The antibody in this lesson covers a mostly helical surface with a strand along one edge. Its center is small and greasy, built from leucine, isoleucine and glycine. Around that lie a proline, a threonine and a polar rim with both positive and negative charges. The target is a DUF1330 domain-containing protein from Alphaproteobacteria. Every structure and every effect on binding described here is a computer model's estimate, and none has been tested in the laboratory.

Target sequence: MAKGYMVVHLNVTDPEQFERYREKVPATIAKYGGRYLVRGGAMETMEGDELPPRTVMLEFDSVEQAKAWYTSPEYQEIIGLRLGASTGQAQIVEGID

Starting antibody, heavy and light variable domains: VH: QVQLVQSGAEVKKPGSSVKVSCKASGGSIKYLAISWVRQAPGQGLEWMGWIFPLKGKTNYAQKFQGRVIITADESSNTAYMELNSLKSEDTAVYYCAKGAYLYSFNSGSVILLYFYIWGQGTMVTVSS VL: DIVLTQTPLSLPVSLGDQASISCRSSQSLLKIGGKVLLHWYLQKPGQSPKLLIYKVSYRFSGVPDRFSGSGSGTDFTLKISRVEAEDLGVYFCSQSSDDSPYTFGAGTKLELK

This is the structural model for those sequences.
């Protein structure tokens, strides 16, 4: 079964509020079997337009499990903190076997 | 955990307006997607519209477009639903509800999913 | 608008019975990306609706495992394996989609025989 990945590129606009989000989000990820692969590690632009500088990558057992986390009551309780403290892009991507 | 507490019952005459409040606690209303749903006596549930204050977005069911105004006041942490030109068929319990949502930064769209926190309801009676 | 048709409208039971409630949509709820946005609520007498099941089969926090949801496309089912007194009330299915409005079924009243 192919893994599911949450790939996020963020520009943090309110660091203090974003920290409140950062403190709460790991528990929601763990509840749905997710784990961090990348959590704000150093980034270098190799080509194309510069992406927002904070990268997060999460791995879940499947795309369905990644979607279950994202749409869950637990995550939805805190998603507003991220949306109010950052801009950027987020996608769920199917991995390979 | 967010809680939603609504204003008390109201009795109105046809042609008048009503404004029902929905006060949030345990979180800022700015970050909530709040829907209004009504239920006429002995009837089912009818979605009226929603507000997402963080992005300044509202959406109304076509049936209520032009008669309903949904607003939020961050300073009082309260959402409001105003229904104008009341008729007897507007007699109902009015609920506010917090929904889960998807948000797209590209399009700015909000897609509401399910409603998992509900206010206690406000009975509005419209009688001549 | 997407119309949700619930059957039955009234379901008399004895405590301990299995109960099954159907919700049929006027068009497929299977969307691009595999999202199925059908949900179930219970409204007990004098109370607000409460979420039971979201996205077809996910139980909301605190909902007992005797409740289960299933289905796809246009046909969806809520099952209660052993009805308890606290389960009595009106059950609503609902759908959410890209288009507005959001709609609910007419409800199924679960009541004692």
């Amino acid at each position: 079964m192919a893994k599911g990945y949450m790939v996020v590129h963020l520009n943090v606009t309110d660091p203090e509020q974003f920290e409140r989000y950062r403190e709460k989000v790991p528990a929601t990820i763990a509840k749905y079997g997710g784990r961090y692969l990348v959590r704000g590690g150093a980034m270098e632009t190799m080509e194309g337009d510069e992406l927002p500088p904070r990268t997060v990558m999460l791995e879940f057992d499947s795309v369905e499990q990644a979607k279950a986390w994202y749409t869950s009551p637990e995550y939805q309780e805190i998603i507003g903190l991220r949306l109010g403290a950052s801009t950027g892009q987020a996608q769920i991507v199917e991995g390979i076997d | 955990q967010v809680q939603l507490v609504q204003s008390g019952a109201e009795v109105k005459k046809p042609g008048s307006s009503v404004k029902v409040s929905c006060k949030a606690s345990g979180g800022s209303i700015k970050y909530l997607a709040i829907s209004w749903v009504r239920q006429a006596p002995g009837q089912g549930l009818e979605w009226m519209g929603w507000i997402f204050p963080l992005k300044g977005k509202t959406n109304y069911a076509q049936k209520f477009q032009g008669r309903v105004i949904i607003t939020a006041d961050e300073s009082s942490n309260t959402a409001y639903m105003e229904l104008n030109s009341l008729k007897s068929e507007d007699t109902a319990v009015y609920y506010c509800a917090k929904g889960a949502y998807l948000y797209s930064f590209n399009s700015g769209s909000v897609i509401l999913l399910y409603f998992y926190i509900w206010g206690q309801g406000t009975m509005v009676t419209v009688s001549s | 608008d997407i119309v949700l048709t619930q059957t039955p409208l009234s379901l008399p039971v004895s405590l301990g019975d299995q109960a099954s409630i159907s919700c049929r949509s006027s068009q497929s709820l299977l969307k691009i990306g595999g999202k199925v946005l059908l949900h179930w609520y219970l409204q007990k007498p004098g109370q607000s609706p409460k979420l039971l099941i979201y996205k077809v089969s996910y139980r909301f926090s605190g909902v007992p495992d005797r409740f289960s949801g299933s289905g796809s496309g246009t046909d969806f089912t809520l099952k209660i394996s052993r009805v308890e007194a606290e389960d009595l009330g009106v059950y609503f299915c609902s759908q959410s989609s890209d288009d507005s409005p959001y709609t609910f079924g007419a409800g199924t009243k679960l009541e004692l025989k």

Residues are numbered sequentially along each chain as shown, not by an antibody numbering scheme. In the starting model, the long heavy-chain CDR-H3 does most of the work. Its Y101 and Y103 reach the target's L83, while L113, Y114 and Y116 line up along T71, P73 and E77. Heavy-chain Y31 and L54 cover the greasy center near G80, L81, L83 and G84. The light chain borders K67, A68, T71 and P73. Each variant below changes the parent, the best design so far; a variant replaces the parent only if it is predicted to bind better. Try guessing each result from the chemistry before reading on.

The first variant makes four heavy-chain changes in CDR-H3: Y103H, F105Y, Y114N and Y116H. In the parent, Y103 packs against the target's L83, and F105 against L83 and T87. Y114 hydrogen-bonds to the backbone of T71 and rests on P73, while Y116 packs on P73 and hydrogen-bonds to E77. Predicted affinity is lower, so the parent stays. The model no longer places the antibody reliably, which leaves no new contacts to read. Three aromatic phenol rings give way to smaller, more polar groups, a likely loss of greasy contact, though the four changes can't be separated.

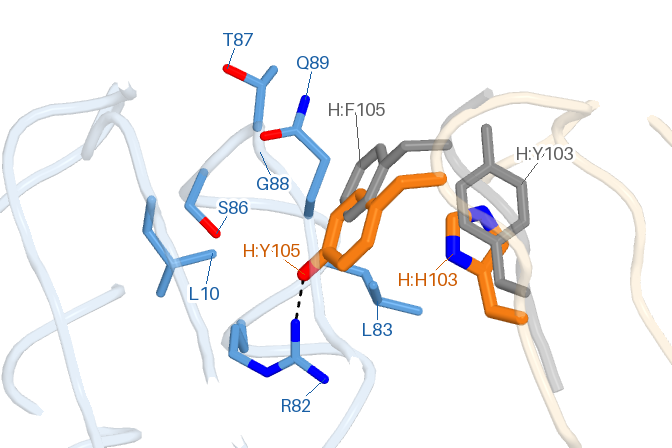
Heavy-chain Y103H and F105Y near the target's L83, T87 and G88, with old side chains gray, new ones orange and target residues blue. Each close-up shows one of several predicted models, with close polar atoms joined by dashes; a bond that most other predictions lack is treated as absent in the text.

Next come heavy-chain Y101L and light-chain Y58D. Y101 packs on the target's I79 and L83, and its backbone hydrogen-bonds to Q76; Y58, in CDR-L2, packs on A68. Together the changes are predicted to be harmless, with no gain, and the parent is kept. L101 keeps the backbone bond but loses the packing, D58 touches nothing steadily, and heavy-chain K98 drops its salt bridge to E77. The contacts alone would suggest a loss, so they don't explain this result.

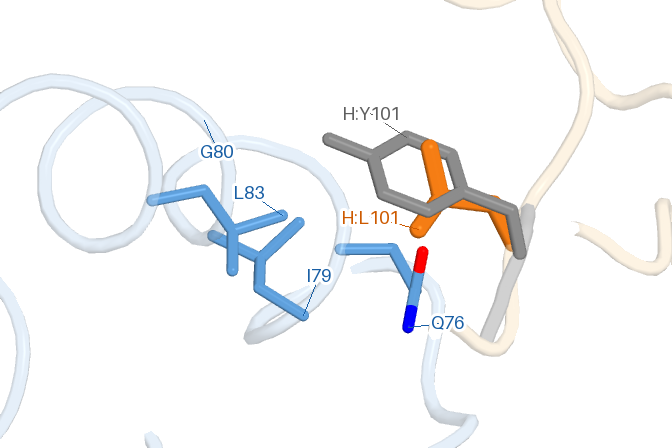
Heavy-chain Y101L beside the target's Q76, I79 and L83.

Another variant combines heavy-chain L54E and Y101F with light-chain Y58H and F60W. L54 sits in CDR-H2 against the target's L83 and G84, and F60 in CDR-L2 against P73; Y101 and Y58 have the contacts just described. This is expected to be a weaker binder, and the parent is unchanged. No trustworthy arrangement emerges from the model. Putting a negative charge where leucine met a greasy surface is a plausible cost, but the blame can't be assigned to one change.

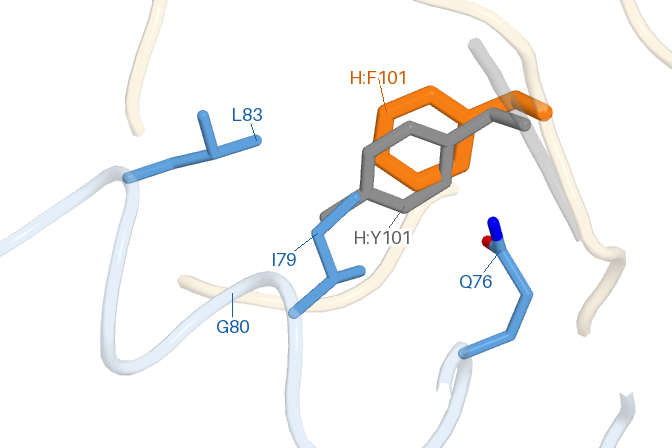
Heavy-chain Y101F, laid onto the earlier design's pose, near the target's Q76, I79 and L83.

Heavy-chain Y101L returns, now with A33L in CDR-H1. A33 has no steady contact with the target, and Y101 is as before. Computed binding stays level, and the parent remains. L33 makes no steady contact either. L101 again keeps only its backbone bond to Q76, and the K98 salt bridge to E77 is lost, but heavy-chain F52 now packs on L83. That new greasy contact may offset part of what is lost.

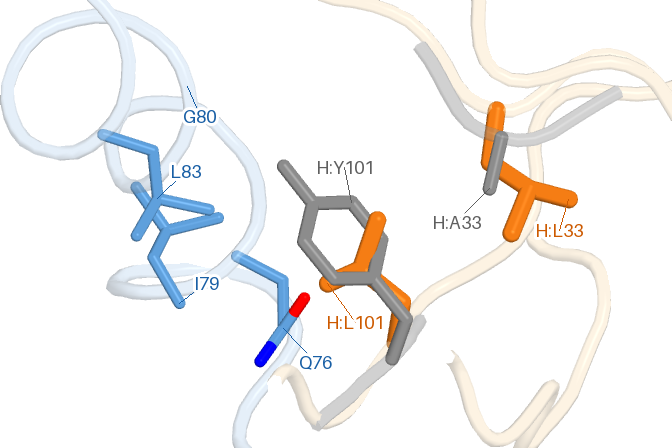
Heavy-chain Y101L, made together with A33L, facing the target's Q76, I79 and L83.

A single change follows: heavy-chain K98H, in CDR-H3. K98 forms a salt bridge with the target's E77, pairing positive with negative. The swap is predicted to be tolerated, neither better nor worse, so the parent stays. H98 has no steady contact, and Y116 loses its hydrogen bond to E77 as well. The likely lesson is that these polar links at the rim add little to the predicted strength here.

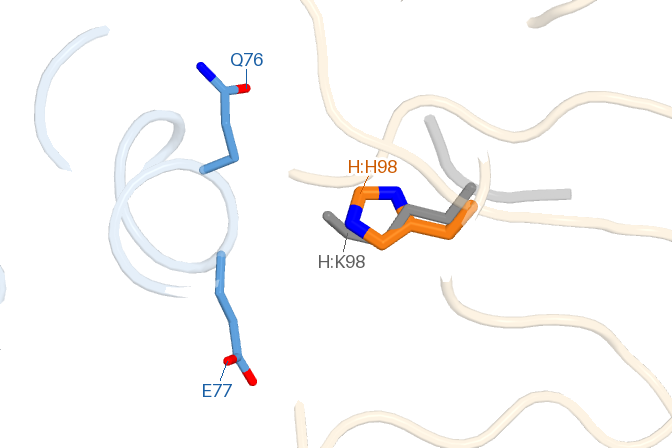
Heavy-chain K98H next to the target's Q76 and E77.

Heavy-chain Y101L is now paired with Y114S. Y101 contacts the target's Q76, I79 and L83, while the side chain of Y114 hydrogen-bonds to the backbone of T71 and packs on P73. The pair is predicted to be harmful, and the parent holds. The binding pose becomes uncertain. Serine can still hydrogen-bond, but it is far smaller than tyrosine and has no ring to cover P73, which may be why this pairing fares worse than the earlier ones with Y101L.

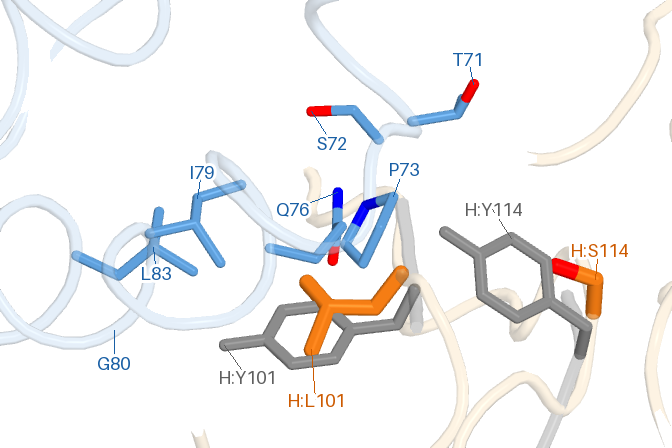
Heavy-chain Y101L and Y114S near the target's T71, P73, Q76 and L83.

The next variant changes only heavy-chain L113N. L113, late in CDR-H3, packs on the target's T71. Computed binding goes down, and the parent carries on. The modeled complex loses its well-defined pose. With nothing else altered, the drop belongs to this change; asparagine's polar side chain is probably a poor substitute for leucine's greasy one.

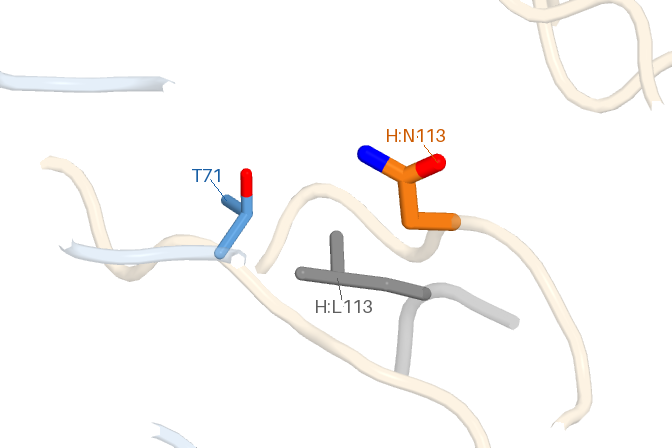
Heavy-chain L113N against the target's T71.

Two heavy-chain changes come next, N106E and Y114G. N106 has no steady contact, whereas Y114 holds the backbone of the target's T71 and covers P73. The combination is predicted to be damaging, and the parent is retained. Again, no dependable placement is found. Glycine has no side chain with which to replace tyrosine's bond or its packing, a probable cause, although N106E could also contribute.

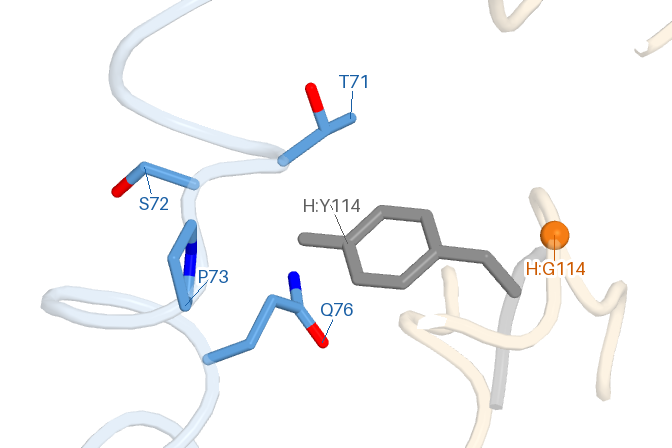
Heavy-chain Y114G near the target's T71, P73 and Q76.

Here heavy-chain Y31F joins F105Y. Y31, in CDR-H1, hydrogen-bonds to the target's Q17 and packs on Q17, G80 and L81; F105 packs on L83 and T87. Predicted affinity is essentially unchanged, so the parent stays in place. F31 keeps the packing without the hydrogen bond. Y105 keeps its packing, adds G88 and gains a hydrogen bond to R82. The lost and gained bonds may roughly cancel.

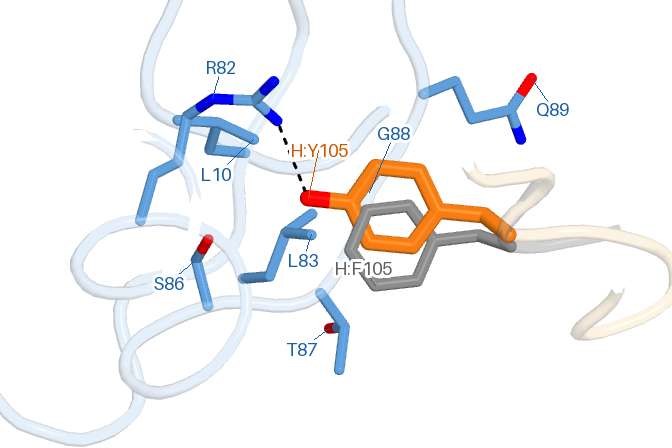
Heavy-chain F105Y beside the target's R82, L83, T87 and G88.

Heavy-chain Y103W stands alone. Y103 packs on the target's L83. The variant is expected to be a weaker binder, and the parent is kept. The model can't settle the complex into a reliable pose. Both residues are aromatic, so tryptophan's greater bulk is the likelier problem.

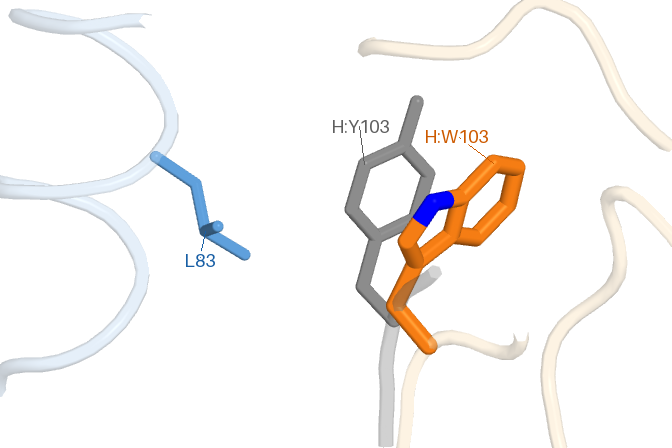
Heavy-chain Y103W facing the target's L83.

Next, heavy-chain Y31L is combined with N106Q. Y31 has its hydrogen bond to the target's Q17 and its packing on Q17, G80 and L81; N106 touches nothing steadily. Predicted affinity is higher, and both changes pass into a new parent. L31 still packs on G80 and L81 but leaves Q17, while Q106 makes no steady contact. Leucine plausibly suits this greasy patch, though N106Q may share the credit.

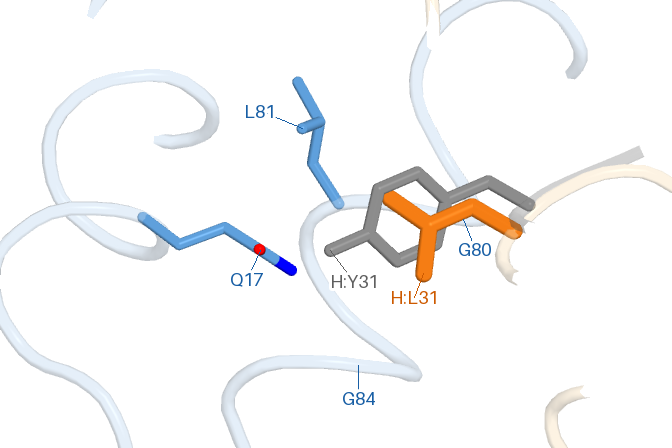
Heavy-chain Y31L over the target's Q17, G80 and L81.

On this new parent, heavy-chain Y101L is tried with light-chain V56A. Y101 still packs on the target's I79 and L83 and bonds to Q76 through its backbone; V56, in CDR-L2, has no steady contact. The pair is predicted to be harmful, so the parent doesn't change. L101 keeps the backbone bond and loses the packing, A56 touches nothing steadily, and F52 gains L83. Losing the aromatic ring at position 101 may matter more here, but V56A clouds the comparison.

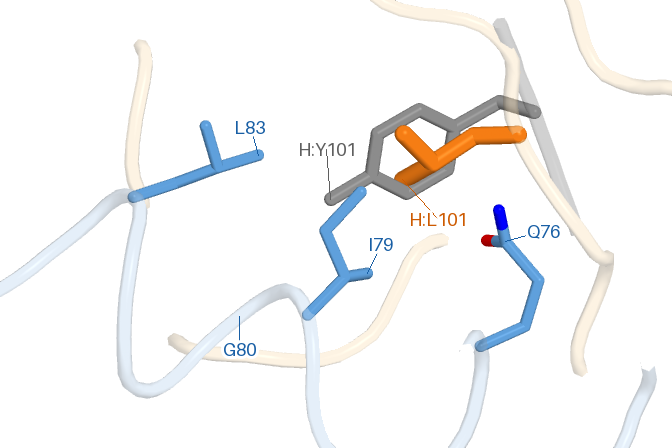
Heavy-chain Y101L in the new parent, near the target's Q76, I79 and L83.

Heavy-chain Y116F is made with light-chain L30V. In the current parent, Y116 hydrogen-bonds to the target's E77, and L30, in CDR-L1, has no steady contact. The changes are predicted to be tolerated without benefit, and the parent stays. F116 gives up the bond and packs on P73, while V30 remains without a steady contact. Greasy packing may make up for the missing polar link.

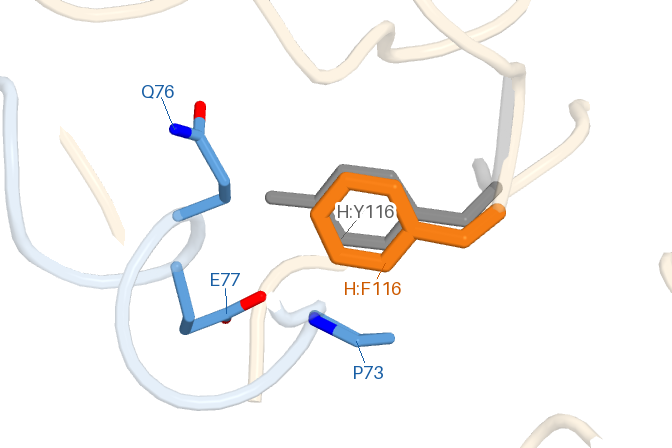
Heavy-chain Y116F by the target's P73, Q76 and E77.

Heavy-chain Y116F appears again, now with light-chain K35L. Y116 bonds to the target's E77 as before; K35, in CDR-L1, makes no steady contact. This pair is predicted to be advantageous and becomes the parent. F116 packs on P73 and Q76, L35 makes slight contact with K67, and the backbone of heavy-chain V2 bonds to E77. Replacing K35 also removes a positive charge near the positive K67, which may help, but the pair's gain can't be divided.

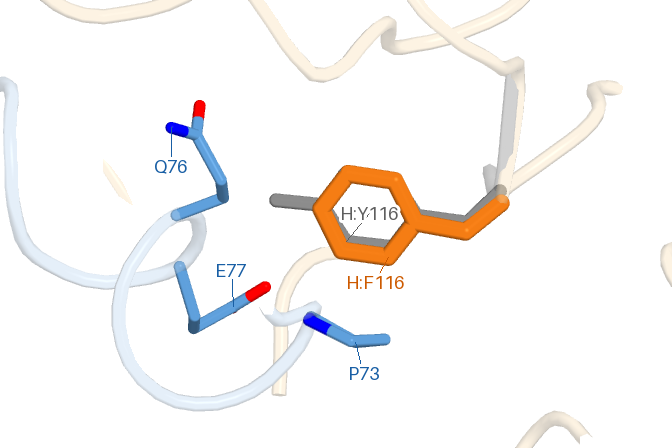
Heavy-chain Y116F, made together with light-chain K35L, near the target's P73, Q76 and E77.

A lone light-chain change, G33I, comes next. G33 lies in CDR-L1, and its backbone hydrogen-bonds to the target's K67. Computed binding goes up, and I33 is carried forward. The same backbone bond remains and no new contact appears, so the contacts don't explain the gain. Isoleucine is less flexible than glycine, and a steadier loop is one possibility.

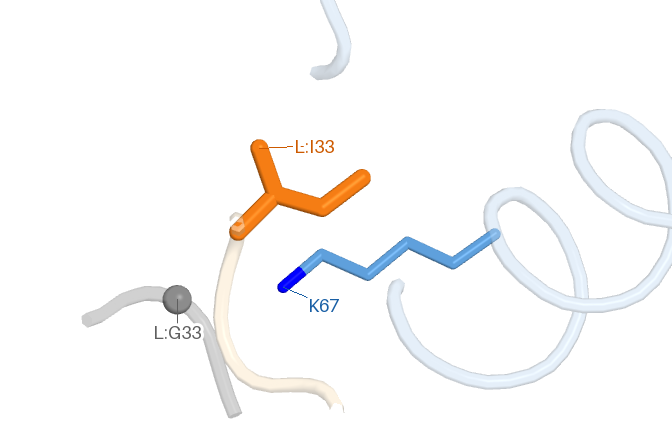
Light-chain G33I beside the target's K67.

Four heavy-chain changes now arrive together: A33L, Y101F, Y103F and F105E. In this parent, Y101 keeps its contacts with the target's Q76, I79 and L83, F105 only grazes G88, and A33 and Y103 touch nothing steadily. The set is expected to be a stronger binder and becomes the parent. F101 preserves every contact of Y101, E105 lightly meets T87 and G88, and L33 and F103 remain without steady contact. So little changes at the interface that the source of the gain is unclear.

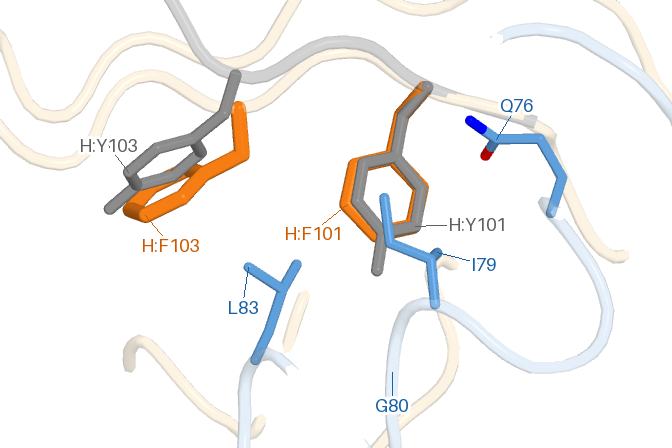
Heavy-chain Y101F and Y103F near the target's Q76, I79 and L83.

Heavy-chain A100N is joined by light-chain Y54L. A100, in CDR-H3, packs on the target's Q76, and Y54, a framework residue, packs on P73. Predicted affinity is far lower, and the parent stands. N100 still packs on Q76, but L54 loses P73. Elsewhere, the V2 backbone bond to E77, F116's packing on Q76 and light-chain K55's packing on T71 all disappear. Losing the aromatic cover over P73 is a likely part of the damage, though A100N can't be cleared.

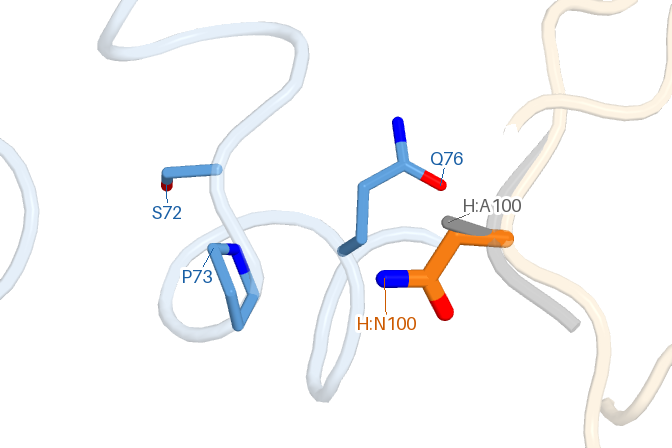
Heavy-chain A100N against the target's S72, P73 and Q76.

The best design is therefore the parent that entered that last comparison. It carries heavy-chain Y31L, A33L, Y101F, Y103F, F105E, N106Q and Y116F, with light-chain G33I and K35L. Its predicted affinity is far higher than that of the starting antibody.

Final antibody, heavy and light variable domains: VH: QVQLVQSGAEVKKPGSSVKVSCKASGGSIKLLLISWVRQAPGQGLEWMGWIFPLKGKTNYAQKFQGRVIITADESSNTAYMELNSLKSEDTAVYYCAKGAFLFSEQSGSVILLYFFIWGQGTMVTVSS VL: DIVLTQTPLSLPVSLGDQASISCRSSQSLLKIIGLVLLHWYLQKPGQSPKLLIYKVSYRFSGVPDRFSGSGSGTDFTLKISRVEAEDLGVYFCSQSSDDSPYTFGAGTKLELK

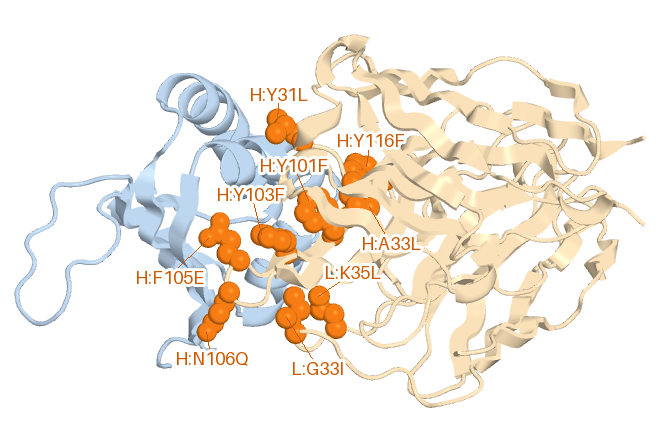
The whole final complex, with the target pale blue, the binder pale orange and the side chains that differ from the start shown as orange spheres.

What does this target want from a binder? The predictions favor greasy side chains over its center and aromatic ones around P73. On the heavy chain, leucine at 31 suits G80 and L81, and phenylalanine there is tolerated. Position 101 favors an aromatic residue against I79 and L83; leucine is tolerated in some pairings and harmful in others. L113 should stay greasy, since asparagine alone is predicted to be harmful. Y114 is best kept for T71 and P73: asparagine, serine and glycine all appear in weaker variants, though never alone. Phenylalanine works at 116 beside P73 and Q76.

On the light chain, isoleucine at 33 is favored on its own evidence, and leucine at 35 in combination. Keeping Y54 over P73 and A100 of the heavy chain near Q76 is the cautious choice, because changing both is strongly damaging.

Avoid tryptophan at heavy-chain 103, and be wary of a negative charge at 54, where the evidence comes only from a group of changes. Don't count on polar bonds at the rim to carry the binding: the links to Q17 and E77 can be lost without a predicted penalty.